The surface this antibody comes to cover is made mostly of loops, with a few strand residues and a little helix, and it mixes charged, polar and nonpolar side chains. It belongs to a domain of the bovine cation-independent mannose-6-phosphate receptor (UniProt P08169).

Target sequence: LLCGVSDGKQRFDLSALARHSELEQNWEAVDGSQREAEKKHFFINICHRVLQTGQARGCPEDAAVCAVDKNGSKNLGRFISSPTREKGNIQLSYSDGDECGGGQKIITNITLMCKPGDLESAPVLTTSRADGCFYEFEWRTAAACVL

Starting antibody Fv: VH: QVQLVQSGAEVKKPGASVKVSCKAFGYTFTDYYLHWVRQAPGQGLEWVGWINPNSGGTNYAQKFKGRVTMTRDTSISTAYMELSRLRSDDTAVYYCARDEGYSYGFFDYWGQGTMVTVSS VL: DIQMTQSPSSVSASVGDRVTIACRASRSISSYLNWYQQRPGKAPQLLIYAASSLQSGVPSRFSGSGSGTDFTLTINSLQPEDFATYYCQQSYRIPYTFGGGTKLEIK

Predicted starting complex, target first:
Amino acid sequence: LLCGVSDGKQRFDLSALARHSELEQNWEAVDGSQREAEKKHFFINICHRVLQTGQARGCPEDAAVCAVDKNGSKNLGRFISSPTREKGNIQLSYSDGDECGGGQKIITNITLMCKPGDLESAPVLTTSRADGCFYEFEWRTAAACVL
Amino acid sequence: QVQLVQSGAEVKKPGASVKVSCKAFGYTFTDYYLHWVRQAPGQGLEWVGWINPNSGGTNYAQKFKGRVTMTRDTSISTAYMELSRLRSDDTAVYYCARDEGYSYGFFDYWGQGTMVTVSS
Amino acid sequence: DIQMTQSPSSVSASVGDRVTIACRASRSISSYLNWYQQRPGKAPQLLIYAASSLQSGVPSRFSGSGSGTDFTLTINSLQPEDFATYYCQQSYRIPYTFGGGTKLEIK
């Protein structure tokens, strides 16, 4: 598996966003549209499983995105596919998460968009499908810019 | 109805350890994270860490790692915070506080506080 | 760590006055900002969560606003029981951090 993508002329590398050590922190997002008691807290890593530390300690071992709420934690997808180019952006698709009904497993897509000079941004939840089977995040970051 | 009741005040010498308890009433103990927050006399609030009572998992603020241990006994709905190698600047009121959400980080109910005094 | 800066550190006011207290985060915390009241000798009590949501049982004279980095607590028509210390606290990312506090005193 690669943590980047090349189309033969342009090269992209997301490895600066990967968190490998318990001394680092997962990337985080919160669903701010819900009441506090119903909020989901998302722990996200790039090209790597989430670090099982802090509020993410209960996350499944192989999750690359993990949702935590009052009922526990869920695997929202694993890093089992390399990033791809999508309409000028970079997409990471994390699949094979926890079961969510009808024999389906949760999938999470992260769309990374180049924003020169910005390395302090965070992913933002843009879609949470009502059946609980699909999540989308957008992330504007310098790490998504061409090398 | 929801209530957190802490153990009584402690006076300790430098180098000793202290263990403060926090007993929960009026809710399902394992459904809510418990946090510990301290306040030195005349000072502001400082987060020490949390425990997930369901799993026993913990997270500590960096300045306390290596000196603090948080545990719980689910059979009696009680959380504990132990702080070792005490220094005079550990003198503070120590609060336990319930996280209303699972990990949302706002504290809707607080214990009454436990004064820990460290003096020679 | 996310630093929370409160201002002013103290304010003197009279019953019936309107008071505003500011809180600034060192980076964006979206709307994950909470406010607490602490009366002398007592534990803190939650007033406002998620920047602007009033906790159950808190009088409507308290309000909060802001998002991103800049937040305000407003107390309209101060009452005698409102003379206390107020703290903001971010709940966006661990370690959770508090502002330095604002002591509200009788003028």
């Amino acid at each position: 598996l690669l943590c980047g993508v090349s189309d033969g002329k342009q090269r992209f590398d997301l490895s600066a966003l990967a968190r490998h050590s318990e001394l680092e922190q997962n990337w985080e997002a919160v669903d701010g549209s819900q009441r506090e008691a119903e909020k989901k807290h998302f722990f996200i890593n790039i090209c790597h499983r989430v670090l099982q530390t802090g509020q993410a300690r209960g996350c499944p071992e192989d999750a690359a995105v993990c949702a935590v709420d009052k009922n526990g934690s869920k695997n929202l997808g694993r890093f089992i596919s390399s990033p791809t180019r999508e309409k000028g952006n970079i997409q990471l698709s994390y699949s094979d998460g926890d079961e969510c009904g009808g024999g389906q497993k949760i999938i999470t897509n992260i769309t990374l968009m180049c924003k020169p000079g910005d390395l302090e941004s965070a992913p933002v939840l843009t879609t949470s499908r009502a059946d609980g089977c699909f999540y989308e995040f957008e992330w504007r970051t310098a790490a998504a810019c061409v090398l | 109805q929801v209530q957190l009741v802490q153990s009584g005040a402690e006076v300790k010498k430098p180098g000793a350890s202290v263990k403060v308890s926090c007993k929960a009433f009026g809710y399902t103990f394992t459904d809510y994270y418990l946090h510990w927050v301290r306040q030195a006399p005349g000072q502001g609030l400082e987060w020490v860490g949390w425990i997930n009572p369901n799993s026993g998992g913990t997270n500590y603020a960096q300045k306390f790692k290596g000196r603090v241990t948080m545990t719980r006994d689910t059979s009696i709905s009680t959380a504990y915070m132990e702080l070792s190698r005490l220094r005079s600047d550990d003198t503070a009121v120590y609060y336990c506080a319930r996280d209303e959400g699972y990990s949302y980080g706002f504290f809707d109910y607080w214990g009454q506080g436990t004064m820990v005094t460290v003096s020679s | 760590d996310i630093q929370m800066t409160q201002s002013p550190s103290s304010v003197s006011a009279s019953v019936g006055d309107r008071v505003t207290i500011a809180c600034r985060a060192s980076r964006s915390i979206s709307s994950y900002l909470n406010w607490y009241q602490q009366r002398p000798g007592k534990a803190p009590q939650l007033l406002i969560y998620a920047a602007s949501s009033l906790q159950s049982g808190v009088p409507s004279r308290f309000s909060g606003s802001g998002s991103g980095t800049d937040f305000t607590l407003t107390i309209n028509s101060l009452q005698p029981e409102d003379f206390a210390t107020y703290y903001c606290q971010q709940s966006y990312r661990i370690p959770y951090t508090f502002g330095g506090g604002t002591k509200l005193e009788i003028k």

Numbering runs sequentially along each chain. Each step mutates the template, the best design so far. All structures and binding effects here are computed, and would need testing in the lab.

What happens with heavy-chain Asp31→Gly in CDR-H1, heavy-chain Tyr104→Glu in CDR-H3 and light-chain Arg27→Gln in CDR-L1?

Result: Predicted binding is unchanged and poor. Neither this variant nor the starting antibody can be placed reliably on the target, so there are no contacts to compare. The template stays.

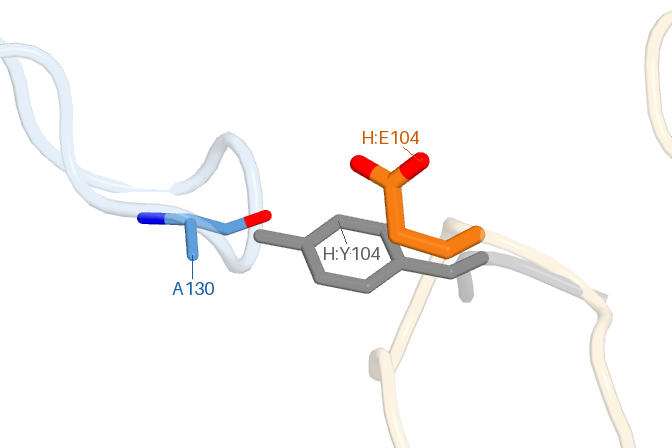
Heavy-chain Tyr104→Glu near target Ala130, with the old binder overlaid on the new pose, the old side chain gray, the new one orange and the target blue. Each close-up shows one of several predicted models, with close polar atoms joined by dashes; the text counts only contacts that most of the models share.

How about heavy-chain Tyr102→Asp in CDR-H3, with light-chain Tyr32→Ile in CDR-L1 and Ile94→Gln in CDR-L3?

Result: The variant is equally poor by the score. Its placement is still uncertain, and none of these mutations is kept.

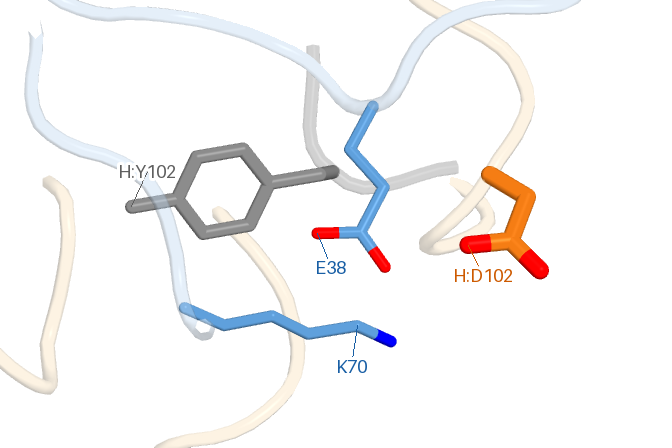
Heavy-chain Tyr102→Asp near target Glu38 and Lys70, with the old binder overlaid on the new pose.

What does light-chain Arg27→Gln do alone?

Result: Predicted binding stays just as weak. Removing this positive charge does not settle the antibody on the target, and the start remains the template.

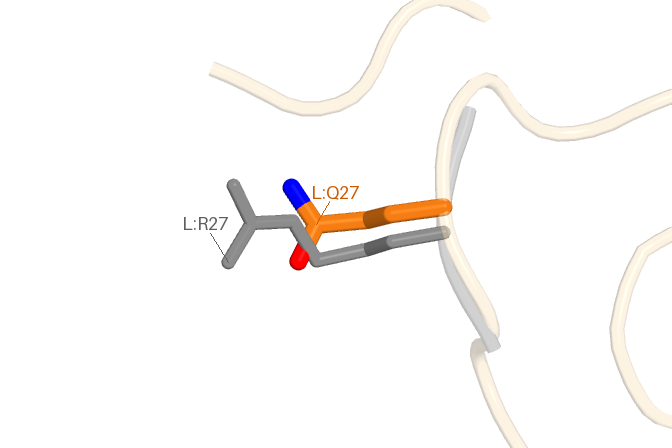
Light-chain Arg27→Gln in overlay, with no target residue close enough to draw.

What if heavy-chain Asp31→Gly and light-chain Arg27→Gln come with light-chain Tyr96→Glu in CDR-L3?

Result: Predicted binding is greatly improved, and all three mutations enter the template. The antibody now has a defined position, in which light-chain Glu96 forms a salt bridge with target Arg57. Light-chain Gln27 only grazes target Glu22, and heavy-chain Gly31 makes no consistent contact. The new charge pair may help in this background, but Glu96 is not tested alone.

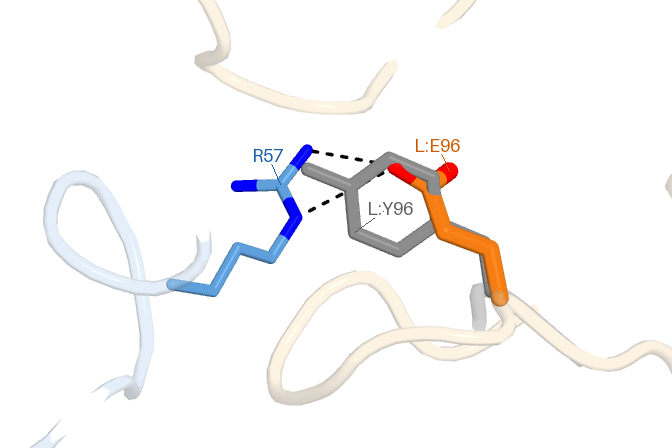
Light-chain Tyr96→Glu beside target Arg57, with the old binder overlaid on the new pose.

How does the design respond to heavy-chain Gly31→Asp, heavy-chain Gly101→Trp in CDR-H3 and light-chain Ser28→Tyr in CDR-L1?

Result: It is predicted to bind much more tightly and becomes the template. Neither glycine holds the target, whereas the restored Asp31 pairs with target Lys70, and Trp101 lies against target Ala37, His41, Val68, Asp69 and Lys70. Tyr28 rests on target Glu22 and Leu23, where serine only brushes Leu23. Neighboring contacts shift too. Broader aromatic packing and charge pairing plausibly contribute, though their shares cannot be separated.

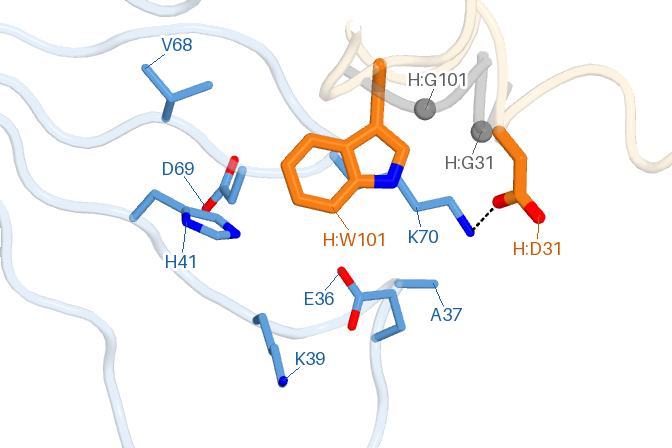
Heavy-chain Gly101→Trp and Gly31→Asp, with target residues including Ala37, His41, Val68, Asp69 and Lys70.

What follows from heavy-chain Trp101→Tyr with light-chain Tyr28→Ser and Glu96→Tyr?

Result: The combination is computed to be strongly unfavorable and is dropped. It alters both aromatic packing sites and removes an acidic partner of target Arg57, and the antibody no longer has a reliable position. No single mutation can be blamed.

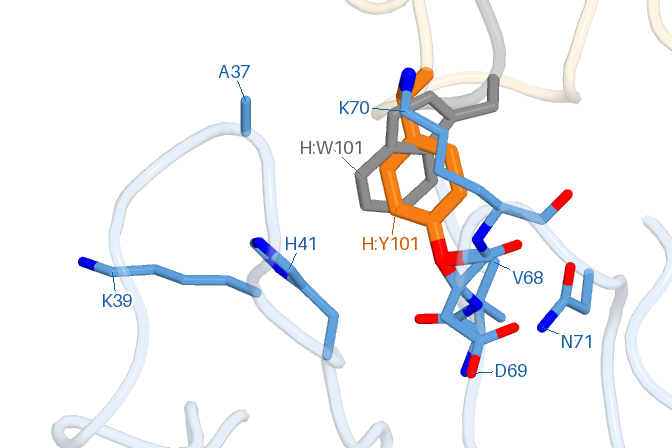
Heavy-chain Trp101→Tyr, with target residues including His41, Val68, Asp69 and Lys70.

What about heavy-chain Asn59→Arg in CDR-H2 and light-chain Ser30→Tyr in CDR-L1?

Result: This design is far inferior by the score, so the template stands. Neither original residue holds the target. Arg59 hydrogen-bonds to the backbone of target Gly58, while Tyr30 bonds to the backbone of target Leu23 and leans on Gln25. Meanwhile, heavy-chain Trp50 loses its packing on target Arg57, and heavy-chain Asn52 and Asn54 lose contacts with target Lys70. The bulkier side chains may nudge CDR-H2 out of a better fit.

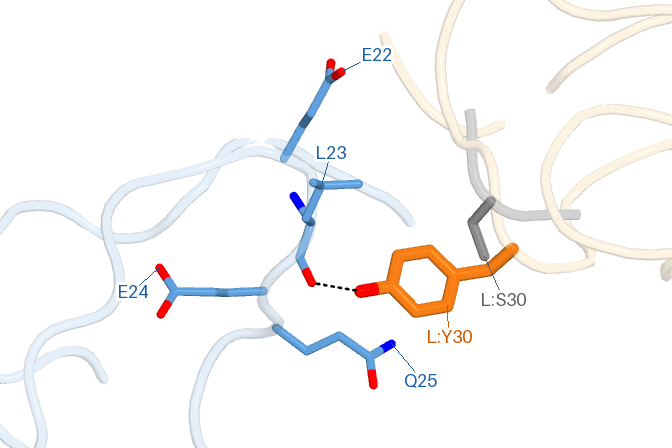
Light-chain Ser30→Tyr beside target Glu22, Leu23, Glu24 and Gln25.

How does heavy-chain Trp101→Gly fare alongside light-chain Tyr28→Ser and Glu96→Trp?

Result: Predicted binding is sharply reduced, and the template is retained. The rings that cover target His41 and Leu23 are gone, as is the charge at light-chain position 96, and no dependable placement remains. Again, the effects cannot be untangled.

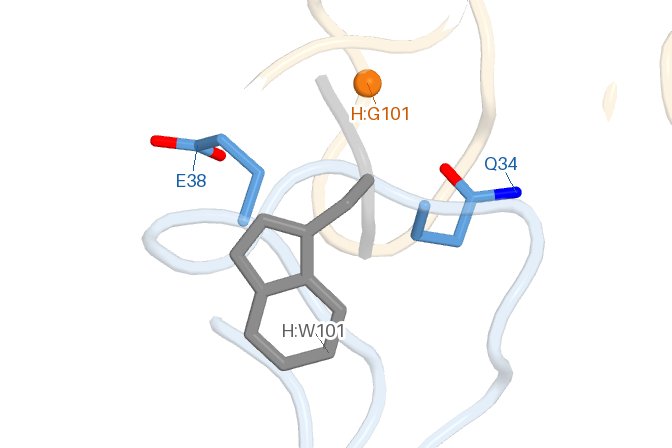
Heavy-chain Trp101→Gly near target Gln34 and Glu38, with the old binder overlaid on the new pose.

What does heavy-chain Asp99→Glu do in CDR-H3?

Result: The variant is superior by the score and becomes the template. Both acids form a salt bridge with target Arg57, but glutamate is one methylene longer and may reach it with better geometry. Heavy-chain Asn54 also moves its hydrogen bond from target Asn71 to the Lys70 backbone. Here the gain belongs to a single mutation.

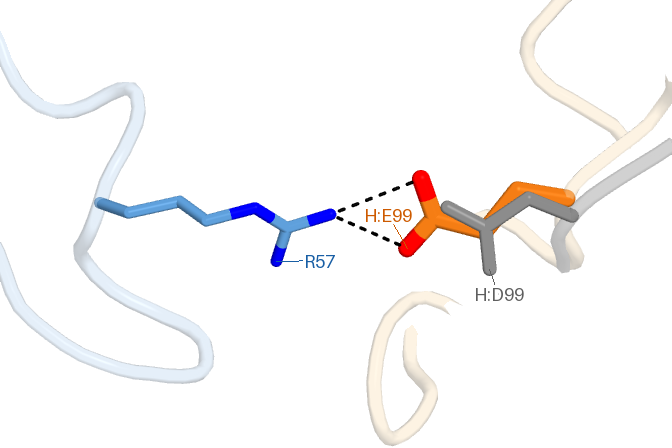
Heavy-chain Asp99→Glu beside target Arg57.

What comes of heavy-chain Lys65→Gln in the framework with light-chain Ser30→Arg?

Result: Predicted binding is essentially unchanged, and neither is kept. Position 65 makes no lasting contact either way. Unlike serine, Arg30 touches and hydrogen-bonds to target Gln25, but the salt bridge from heavy-chain Asp31 to target Lys70 disappears, perhaps offsetting that gain.

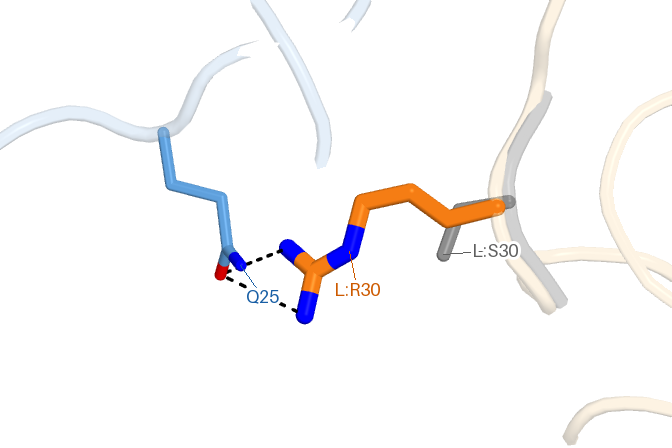
Light-chain Ser30→Arg beside target Gln25.

And if heavy-chain Lys65→Gln is paired with light-chain Glu96→Tyr?

Result: The pair is computed to be about neutral, so the template stays. Tyr96 replaces the salt bridge to target Arg57 with a hydrogen bond and packing, and the heavy-chain Ser103 backbone also bonds to that arginine. Some heavy-chain contacts are lost, including the Asp31 salt bridge. An acid at light-chain position 96 thus looks dispensable here, possibly because heavy-chain Glu99 still supplies a countercharge.

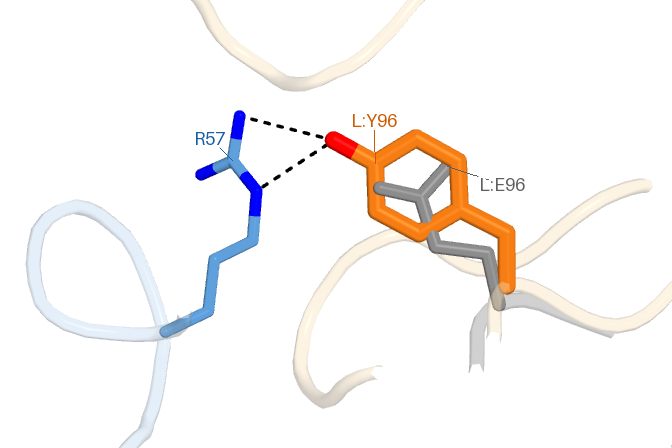
Light-chain Glu96→Tyr beside target Arg57.

What is the effect of light-chain Tyr92→Trp in CDR-L3?

Result: The two designs are about level by the score, and tyrosine stays. Tryptophan gives up a hydrogen bond to the target Glu22 backbone, but still lies against target Thr53 and Gly54 and keeps the backbone-to-backbone bond with Gly54. Either ring seems able to cover this loop.

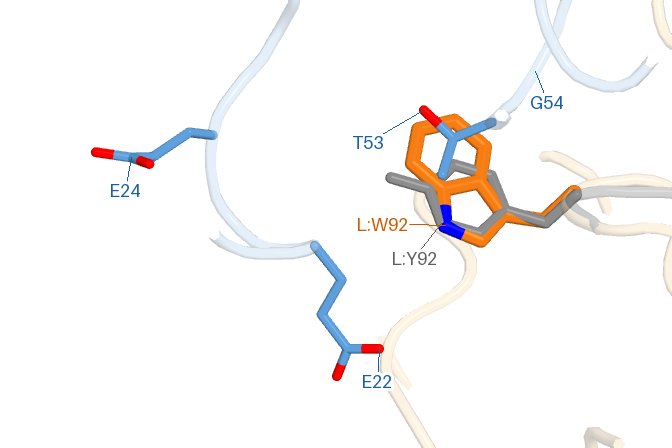
Light-chain Tyr92→Trp with target Glu22, Glu24, Thr53 and Gly54.

How does light-chain Arg93→Lys in CDR-L3 compare?

Result: Predicted binding hardly moves, and arginine is retained. Both residues rest on target Thr53, and lysine adds packing and a salt bridge with target Glu22. Losses elsewhere, including light-chain Tyr28's packing on that glutamate, may cancel the benefit.

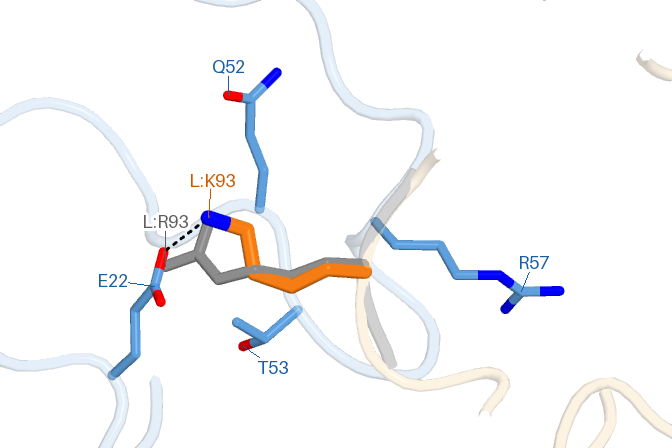
Light-chain Arg93→Lys with target Glu22, Gln52, Thr53 and Arg57.

What happens with heavy-chain Tyr33→Gln in CDR-H1, heavy-chain Trp101→Pro and light-chain Ser91→Trp in CDR-L3?

Result: The variant is predicted to bind more weakly and is set aside. Pro101 loses tryptophan's packing on target His41, Asp69 and Lys70, and Gln33 loses a glancing touch on target Gly72. Trp91 presses against target Gly54, Gln55 and Arg57, but lacks serine's backbone hydrogen bond to Arg57. The lost CDR-H3 packing is a plausible cause, though it is not isolated.

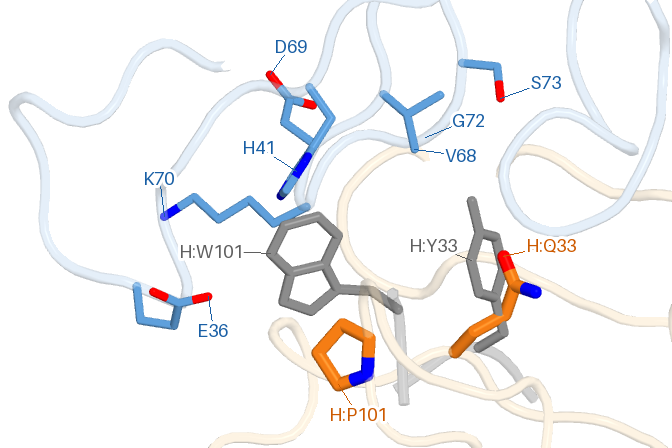
Heavy-chain Trp101→Pro and Tyr33→Gln, with target residues including His41, Asp69, Lys70 and Gly72.

The best design overall carries heavy-chain Asp99→Glu and Gly101→Trp with light-chain Arg27→Gln, Ser28→Tyr and Tyr96→Glu. It is far superior to the start by the score, and its interface is modelled with confidence.

Final sequence: VH: QVQLVQSGAEVKKPGASVKVSCKAFGYTFTDYYLHWVRQAPGQGLEWVGWINPNSGGTNYAQKFKGRVTMTRDTSISTAYMELSRLRSDDTAVYYCAREEWYSYGFFDYWGQGTMVTVSS VL: DIQMTQSPSSVSASVGDRVTIACRASQYISSYLNWYQQRPGKAPQLLIYAASSLQSGVPSRFSGSGSGTDFTLTINSLQPEDFATYYCQQSYRIPETFGGGTKLEIK

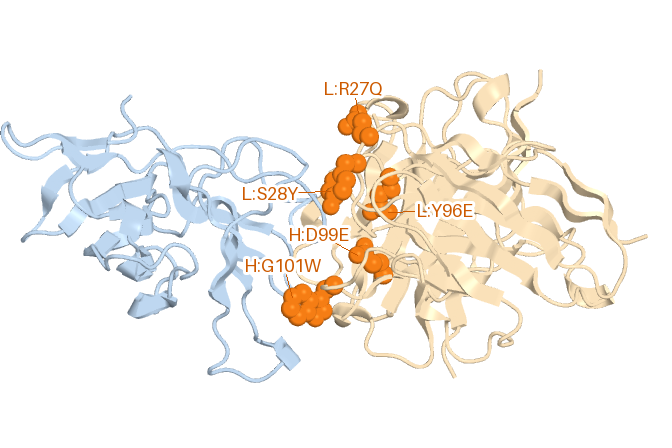
The final complex, with the target pale blue, the antibody pale orange and side chains that differ from the start as orange spheres.

The predictions favor a binder that surrounds target Arg57. Glutamate is preferred to aspartate at heavy-chain position 99, while heavy-chain Trp50 and light-chain Ile94 supply nonpolar packing. Light-chain position 96 accepts glutamate or, in the developed interface, tyrosine.

The favored designs also have aromatic residues at heavy-chain position 101, over target His41, Asp69 and Lys70, and at light-chain position 28, over target Glu22 and Leu23, although neither is tested alone. Light-chain position 92 takes tyrosine or tryptophan, and light-chain Tyr32 and heavy-chain Tyr102 cover target Gln55. Small polar residues, heavy-chain Asp31, Asn52, Asn54 and Ser55, hold the target loop at Lys70 and Asn71.

The predictions argue against combinations that remove heavy-chain Trp101, and against enlarging heavy-chain position 59 and light-chain position 30 together. Extra contacts near target Glu22 and Gln25 bring no predicted gain in the steps that add them through light-chain positions 30 or 93, where existing contacts are lost in exchange.